# Mutating a minibinder against a bacterial DUF2203 family protein

The target, a bacterial DUF2203 family protein: MARGACMSDERTMETTPTRRRLFSLDEANALVPRVGRLVTRLQRTAAQLAQVQANLQNPGASPVADPDGSEANLHGKRLFHLMNDADHFIEIIQAAFDELQALGCELKDVPMGLVDFRSLRDGQEIYLCWKAGETRITHWHTLESGFAGRQAL

The starting binder: DDFLAEFAGKIPPSLLRQFQKIFRLIQDQAAVSRRLRASRGDQRRYRRLLARMLSRLRRIVRR

In silico complex, binder last:
Amino acid sequence: MARGACMSDERTMETTPTRRRLFSLDEANALVPRVGRLVTRLQRTAAQLAQVQANLQNPGASPVADPDGSEANLHGKRLFHLMNDADHFIEIIQAAFDELQALGCELKDVPMGLVDFRSLRDGQEIYLCWKAGETRITHWHTLESGFAGRQAL
Amino acid sequence: DDFLAEFAGKIPPSLLRQFQKIFRLIQDQAAVSRRLRASRGDQRRYRRLLARMLSRLRRIVRR
């Protein structure tokens, strides 16, 4: 029989989160749906920001066909538009990071959607390792080894 | 030369590289705008937007 409920509940009620949160497997798995939605938002927003990057590198259509715009005016309007888009997408990324930090998990990679949950295994601190698309956590790795060293639970 | 070096190790490397590229490109385009003699008002708007964007990034790392 697991005795974690008594100790976990008491420590949670003391609300002393000055140290990095440690997760049981069940606690981390309970967060997977929320973390998955946050990671999907991060991945989508990063892709949108990459489009802003592409537009900054390739200024778009020539002003040759625009009889009412000066080169300076057209350039300035395009730059403000792209900057406002970037600012908006960075705001969304910031908010998603804030939510992940409040949950206590650690975003390790956006393209693969890697999130680690600090935990204990045989008295040693490890990471429970989640990857976007997984419906629950099925792997772990040491603090040093990262995703490449992940092992089945 | 690393504009966002303070974020190294605090956010995923791929995201850091993306932010670095975006900020560098914006600064390059703002320099083009200055060469095209954009108004003082436009230059203040560029500076305010850049400052706000950087402030958002600093909140990500809480430092």
């Amino acid at each position: 029989m697991a005795r974690g409920a008594c100790m976990s509940d008491e420590r949670t009620m003391e609300t002393t989160p000055t140290r990095r949160r440690l997760f049981s497997l069940d606690e981390a798995n309970a967060l997977v749906p929320r973390v998955g939605r946050l990671v999907t938002r991060l991945q989508r927003t990063a892709a949108q920001l990459a489009q802003v990057q592409a537009n900054l590198q390739n200024p778009g259509a020539s002003p040759v066909a625009d009889p009412d715009g000066s080169e300076a005016n057209l350039h300035g309007k395009r730059l403000f538009h792209l900057m406002n888009d970037a600012d908006h997408f960075i705001e969304i990324i910031q908010a998603a990071f804030d939510e992940l930090q409040a949950l206590g998990c650690e975003l390790k990679d956006v393209p693969m959607g890697l999130v680690d949950f600090r935990s204990l295994r045989d008295g040693q601190e490890i990471y429970l390792c989640w990857k976007a698309g997984e419906t629950r956590i099925t792997h772990w790795h040491t603090l040093e080894s990262g995703f490449a060293g992940r092992q089945a639970l | 030369d690393d504009f966002l070096a303070e974020f190294a190790g605090k956010i995923p490397p791929s995201l850091l590289r993306q932010f670095q590229k975006i900020f560098r490109l914006i600064q390059d385009q703002a320099a083009v705008s200055r060469r095209l003699r954009a108004s003082r008002g436009d230059q203040r708007r560029y500076r305010r937007l850049l400052a706000r964007m950087l402030s958002r990034l600093r909140r990500i790392v809480r430092r």

All structures and binding effects here are computed predictions, not measurements.

## I22E and R62N

Is I22E with R62N a gain-of-affinity change? No, predicted affinity falls sharply, and the parent sequence stays. Binder I22 rests against target L49 and Q53, while binder R62 has no lasting contact. The variant cannot be placed reliably, perhaps because glutamate brings a charge to a partly nonpolar surface.

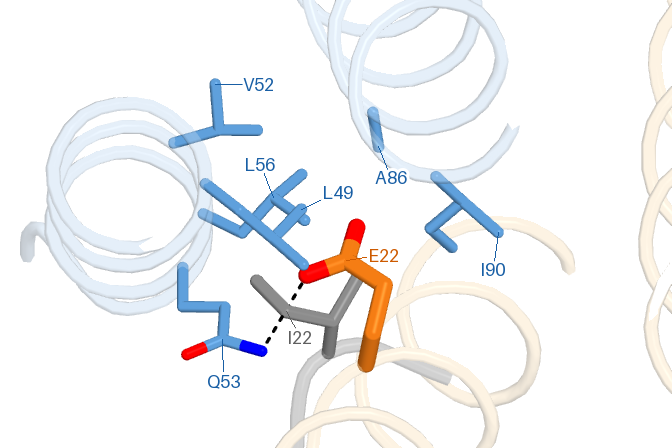
I22E near target L49 and Q53, with the old side chain gray, the new one orange and target residues blue. Only one of the repeated predictions is pictured each time, with dashes for its possible hydrogen bonds; only those that persist from model to model count as bonds in the text.

## K21R and Y46F

Would K21R with Y46F compromise the binder's hold? Unlikely; the predicted hold is about the same, and neither mutation is kept. Binder position 21 still meets target Q53, and position 46 still covers target L79 and F80. Preserving the charge and the aromatic ring seems sufficient.

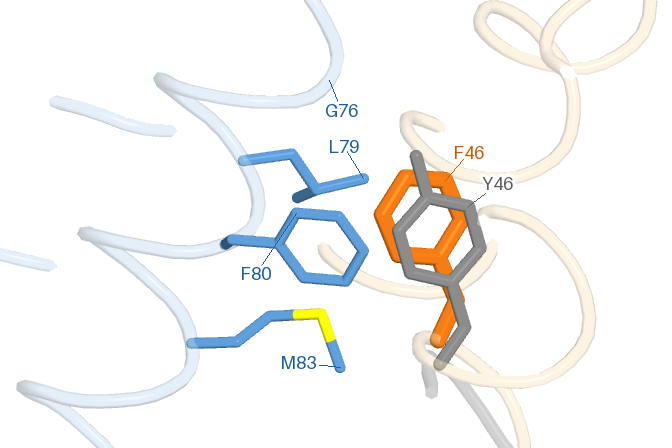
Y46F beside target L79, F80 and M83.

## S14G and L49I

Are S14G and L49I worth making? Not for binding; little change is expected, so the parent sequence stands. Glycine gives up target P111, and isoleucine keeps target M83 but leaves F80. Small gains elsewhere, including a hydrogen bond from binder R59 to target Q94, may compensate.

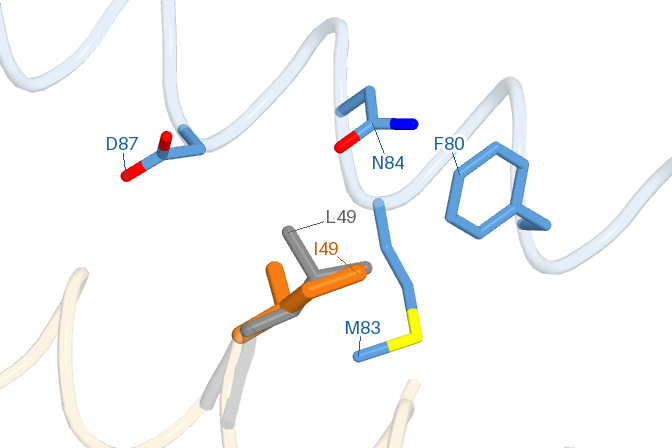
L49I beside target F80 and M83.

## P12L and S33G

Do P12L and S33G reduce the binder's affinity? Yes, the predicted drop is large, and both are discarded. Binder P12 nestles against target F97, L107, K108 and D109; leucine loses them all, and the binder shifts. Binder S33 only grazes target H75. The rigid proline may shape its loop, although glycine could also loosen the second helix.

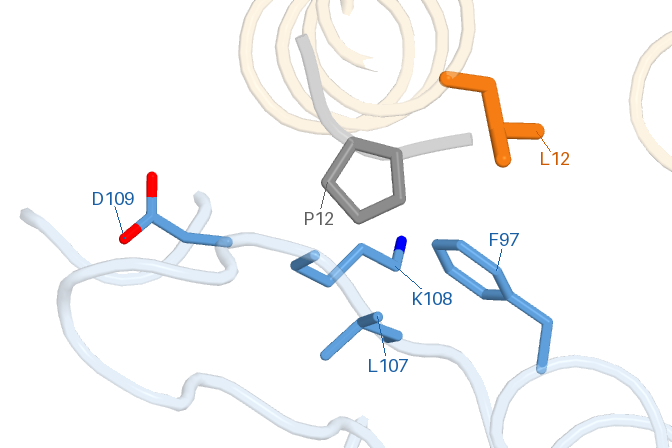
P12L near target F97, L107, K108 and D109.

## S14R and L16F

Does S14R with L16F bring a gain of affinity? Yes, predicted affinity improves, and this variant becomes the parent sequence. Arginine keeps serine's contact with target P111 and is long enough to form a salt bridge with target D109. Binder position 16 has no lasting contact in either form, but its neighbor L15 now reaches target V110. The salt bridge is a plausible cause, though either mutation could contribute.

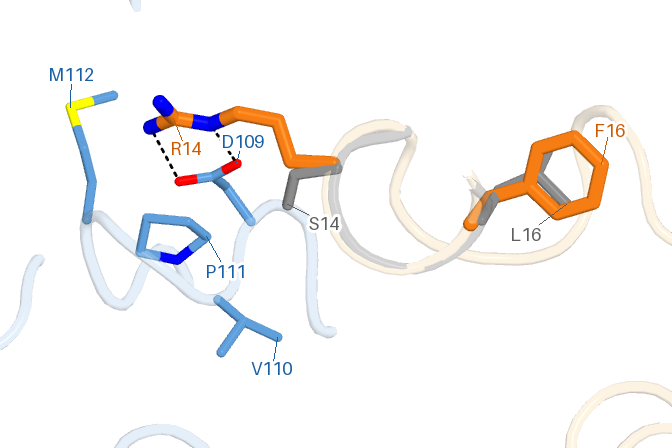
S14R and L16F with target D109, V110, P111 and M112.

## R52M and R59A

Would R52M with R59A loosen the binder's hold? Yes, a weaker hold is predicted, so neither is kept. Binder R52 forms a salt bridge with target D87, which uncharged methionine merely brushes. Alanine at 59 still touches target Q94. Removing positive charge opposite an acidic stretch of the target probably explains the cost.

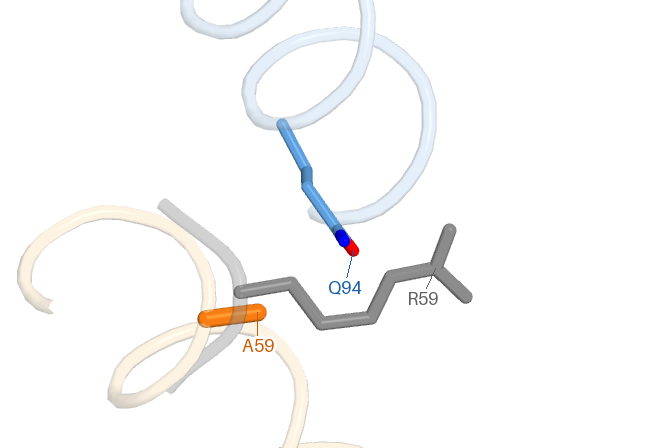
R59A beside target Q94.

## F19L and I22V

Is it worth trying F19L with I22V? Not for binding; the prediction hardly moves, and the parent sequence stays. Leucine at 19 keeps target I90 but loses target L49 and I93, while valine retains isoleucine's partners. Binder M53 and L57 close in on target I90, perhaps making up for the smaller side chains.

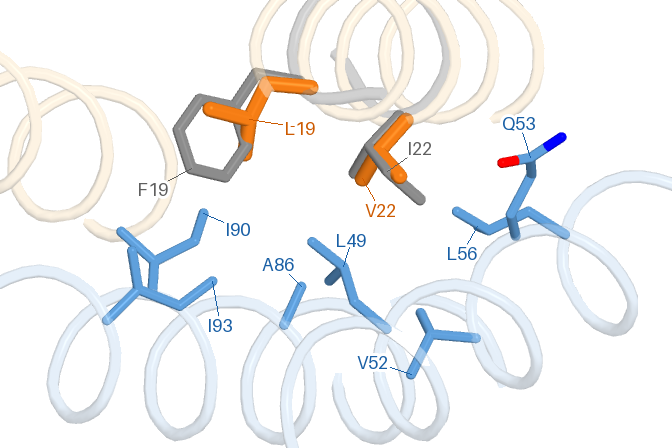
I22V and F19L near target L49, Q53, I90 and I93.

## I22L and L57Q

Do I22L and L57Q lower affinity? Yes, steeply in the prediction, and the variant is dropped. Leucine at 22 adds contacts with target A86 and I90, yet binder P12 and L15 both lose target F97. Position 57 hardly meets the target either way, so glutamine there may instead disturb the binder's own core. Extra contacts at one site do not guarantee a better design.

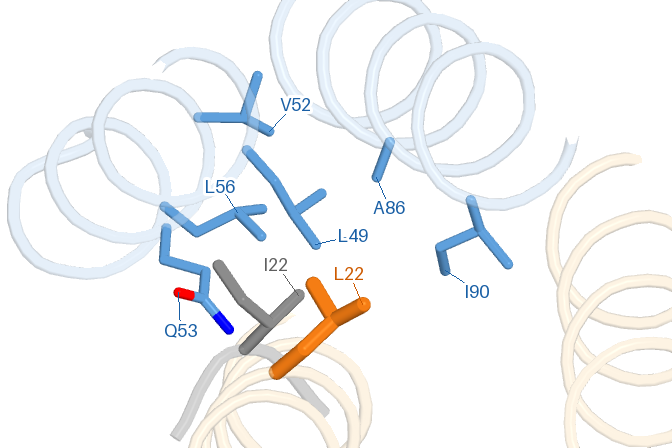
I22L among target L49, Q53, A86 and I90.

## R14S and M53I

Is R14S with M53I a gain-of-affinity pair? No, predicted affinity is much lower, so the parent sequence remains. Serine at 14 forfeits the salt bridge to target D109. Isoleucine at 53 still touches target D87, but its branching near the backbone may fit the helix less comfortably than flexible methionine. Their separate costs are unknown.

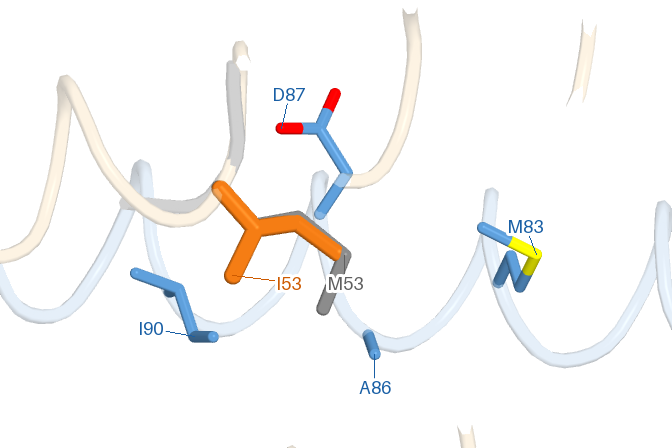
M53I beside target M83, A86, D87 and I90.

## M53W and R59V

Would M53W with R59V compromise the hold on the target? Yes, severely by prediction, and both are set aside. Tryptophan spreads from target D87 onto A86 and I90, while valine loses target Q94. Farther away, binder L15 leaves target F97 and V110. The bulky ring may keep the rest of the binder from seating well.

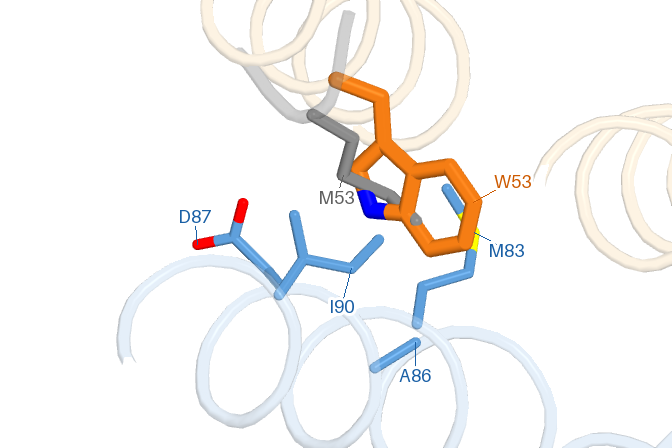
M53W against target A86, D87 and I90.

## Y46F and L49S

Would Y46F with L49S be worthwhile? Probably not; binding is predicted to fall, and the parent sequence stands. The ring at 46 moves from target M83 to L79 and F80. Serine at 49 still touches target M83, but offers little nonpolar surface. Since Y46F is tolerated alongside K21R, serine is the likelier cause.

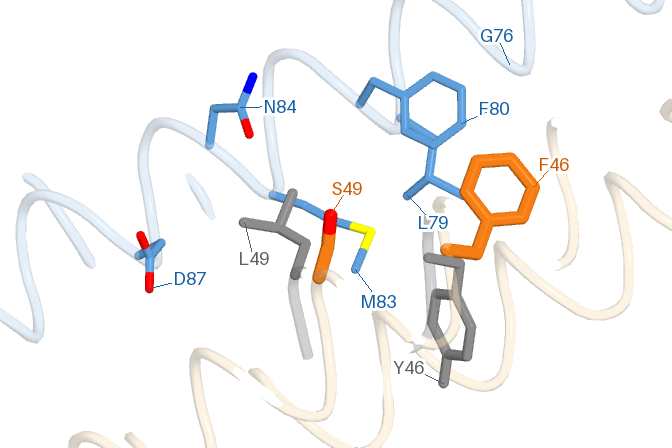
Y46F and L49S near target L79, F80 and M83.

## L25E and R63Y

Do L25E and R63Y reduce affinity? No, predicted affinity stays roughly level, and neither is adopted. Glutamate at 25 loses target Q53 but stays against L56 and Q57. Tyrosine at 63 gives up a salt bridge to target D98 while keeping a backbone hydrogen bond to Q101. The contacts do not show why these losses cost so little.

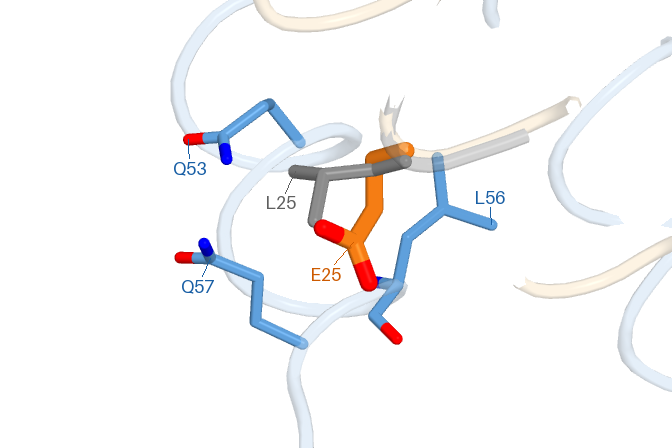
L25E beside target Q53, L56 and Q57.

## K21E and L36I

Does K21E with L36I gain affinity? No, predicted affinity declines, so the parent sequence stays. Binder position 21 still touches target Q53 despite the charge reversal. Isoleucine at 36 keeps target A72 and H75 but loses E71. Either the shorter reach or the added negative charge could be responsible.

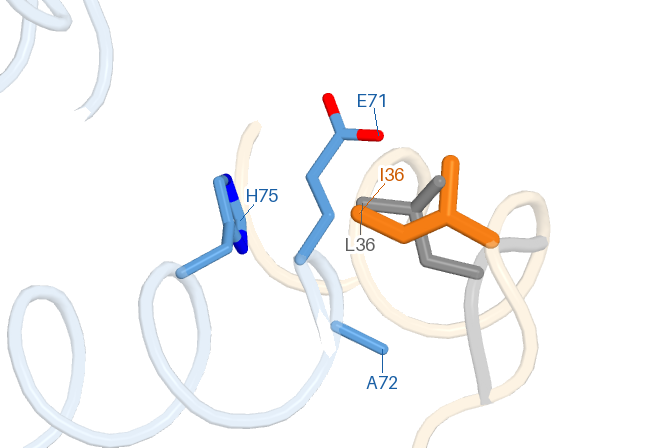
L36I near target E71, A72 and H75.

## R14G and I60R

Would R14G with I60R weaken the binder's hold? Yes, that is the prediction, and neither is kept. Glycine loses target D109 and P111. Arginine at 60 gains a salt bridge to target E91 but abandons F97, as does binder L15. The new charge pair apparently cannot repay the lost one and the lost nonpolar packing.

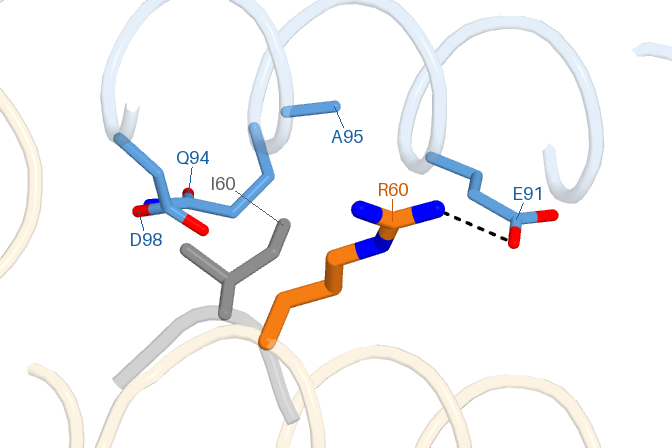
I60R near target E91, Q94 and D98, with the old binder laid onto the new pose.

## R56Q and L57Y

Are R56Q and L57Y worth making? Probably not; a steep fall in binding is predicted, and the variant is rejected. Binder R56 lies across target I90 and forms salt bridges with D87 and E91, which neutral glutamine cannot do. Tyrosine may also crowd the site of binder L57. No dependable binding arrangement emerges.

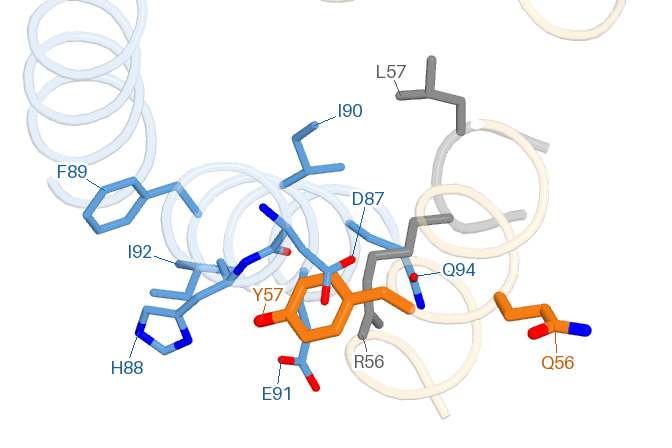
R56Q and L57Y near target D87, I90 and E91, with the variant laid onto the earlier design's pose.

## F23D and D42E

Do F23D and D42E cut the binder's affinity? Yes, heavily in the model, so the parent sequence remains. Binder D42 touches target F80, and binder F23 only skims target I90. The variant's position is uncertain. D42E is chemically mild, whereas aspartate in place of an aromatic ring could destabilize the binder's fold.

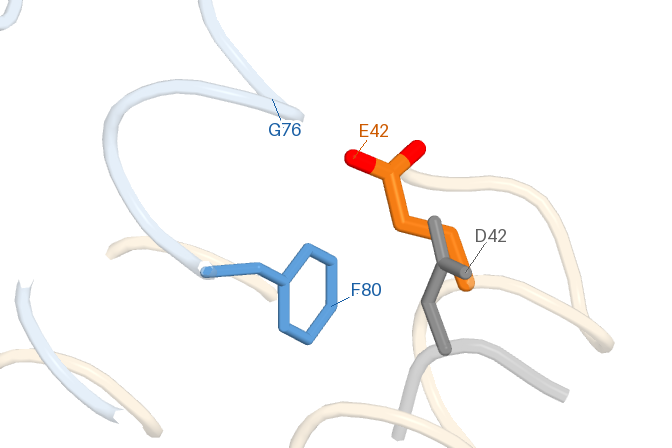
D42E near target G76 and F80.

## I26V and R56E

Is I26V with R56E a gain-of-affinity combination? No, predicted affinity plunges, and both are discarded. Valine shortens a side chain that meets target L56 and M83. Glutamate at 56 puts a negative charge where arginine pairs with target D87 and E91. Repulsion is a likely reason that no trustworthy complex appears.

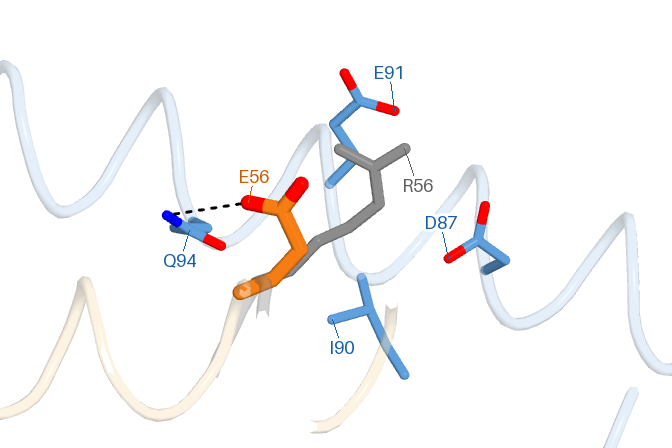
R56E near target D87, I90 and E91.

## R37V and L49P

Would R37V with L49P compromise the binder's hold? Yes, the predicted hold is far weaker, and the parent sequence stays. Valine gains a contact with target A72, where binder R37 has none, and proline still touches target M83. But proline lacks the backbone NH a helix needs and may distort the third helix. Consistent with that, binder D42 leaves target F80.

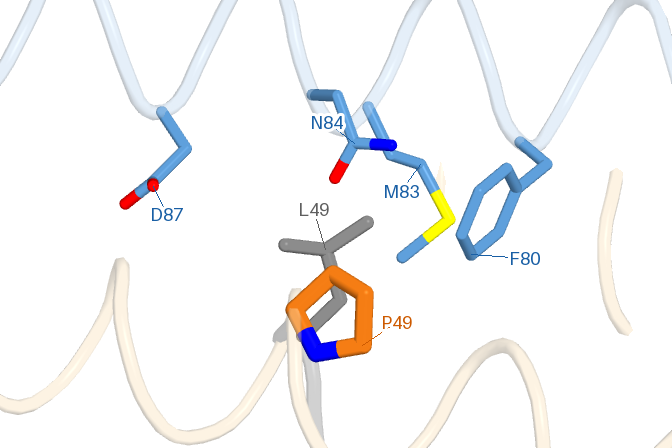
L49P beside target F80, M83 and D87.

## Q29L and R56K

Is Q29L with R56K worth it? Probably, yes. A gain in binding is predicted, and both are carried forward. Binder Q29 hydrogen-bonds to target H75 and the backbone of target L56; leucine trades those bonds for nonpolar packing against target L56 and M83. Lysine keeps the salt bridges to target D87 and E91, adds a hydrogen bond to the D87 backbone and reaches Q94. The binder shifts, bringing its L15 onto target L107, while its R14 still touches target D109 without the salt bridge. Neither mutation can be credited alone.

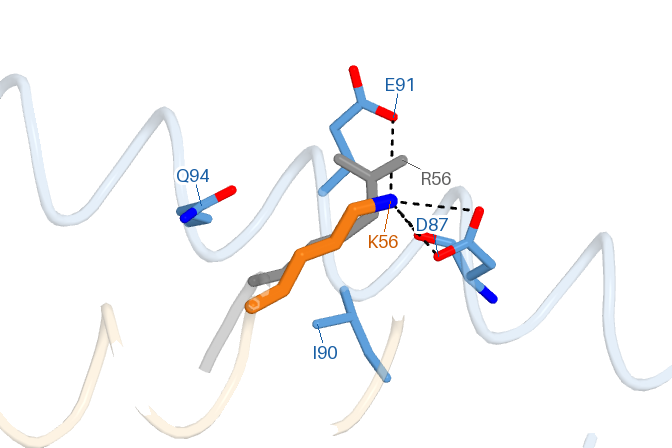
R56K among target D87, I90, E91 and Q94.

## What the predictions favor

The best design overall carries S14R, L16F, Q29L and R56K, and is predicted to bind far better than the starting binder, with a confidently modelled interface.

Its sequence: DDFLAEFAGKIPPRLFRQFQKIFRLIQDLAAVSRRLRASRGDQRRYRRLLARMLSKLRRIVRR

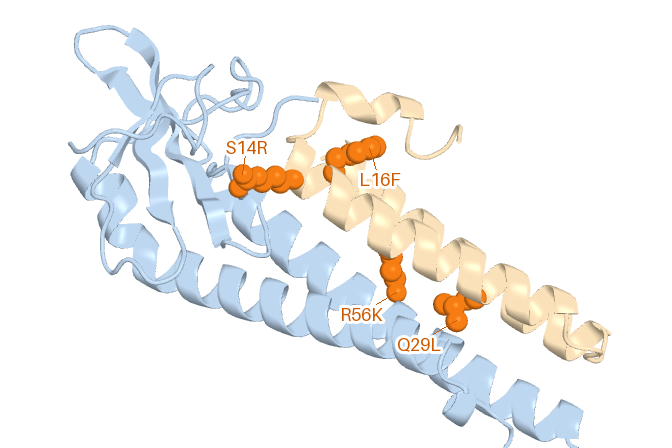
The whole final complex, with the target pale blue, the binder pale orange and side chains that differ from the start as orange spheres.

The predictions favor nonpolar side chains along the target's helices. Binder L15, F19 and I60 gather at target F97; binder I22, I26 and M53 meet target I90; and binder L29, Y46 and L49 cover target M83. Modest swaps such as I22V, Y46F and L49I appear tolerable, though variants with I22L, M53I or M53W fare badly.

They also favor positive charge facing the target's acids: arginine at binder position 52 for D87, lysine or arginine at 56 for D87 and E91, and arginine at 14 near D109. Proline at binder position 12 seems worth preserving beside target K108.

Because the mutations come in pairs, the cautions are inferences: avoid acids at binder positions 22 and 23, loss of positive charge at 52 or 56, serine or proline at 49, and new contacts that come at the expense of packing on target F97.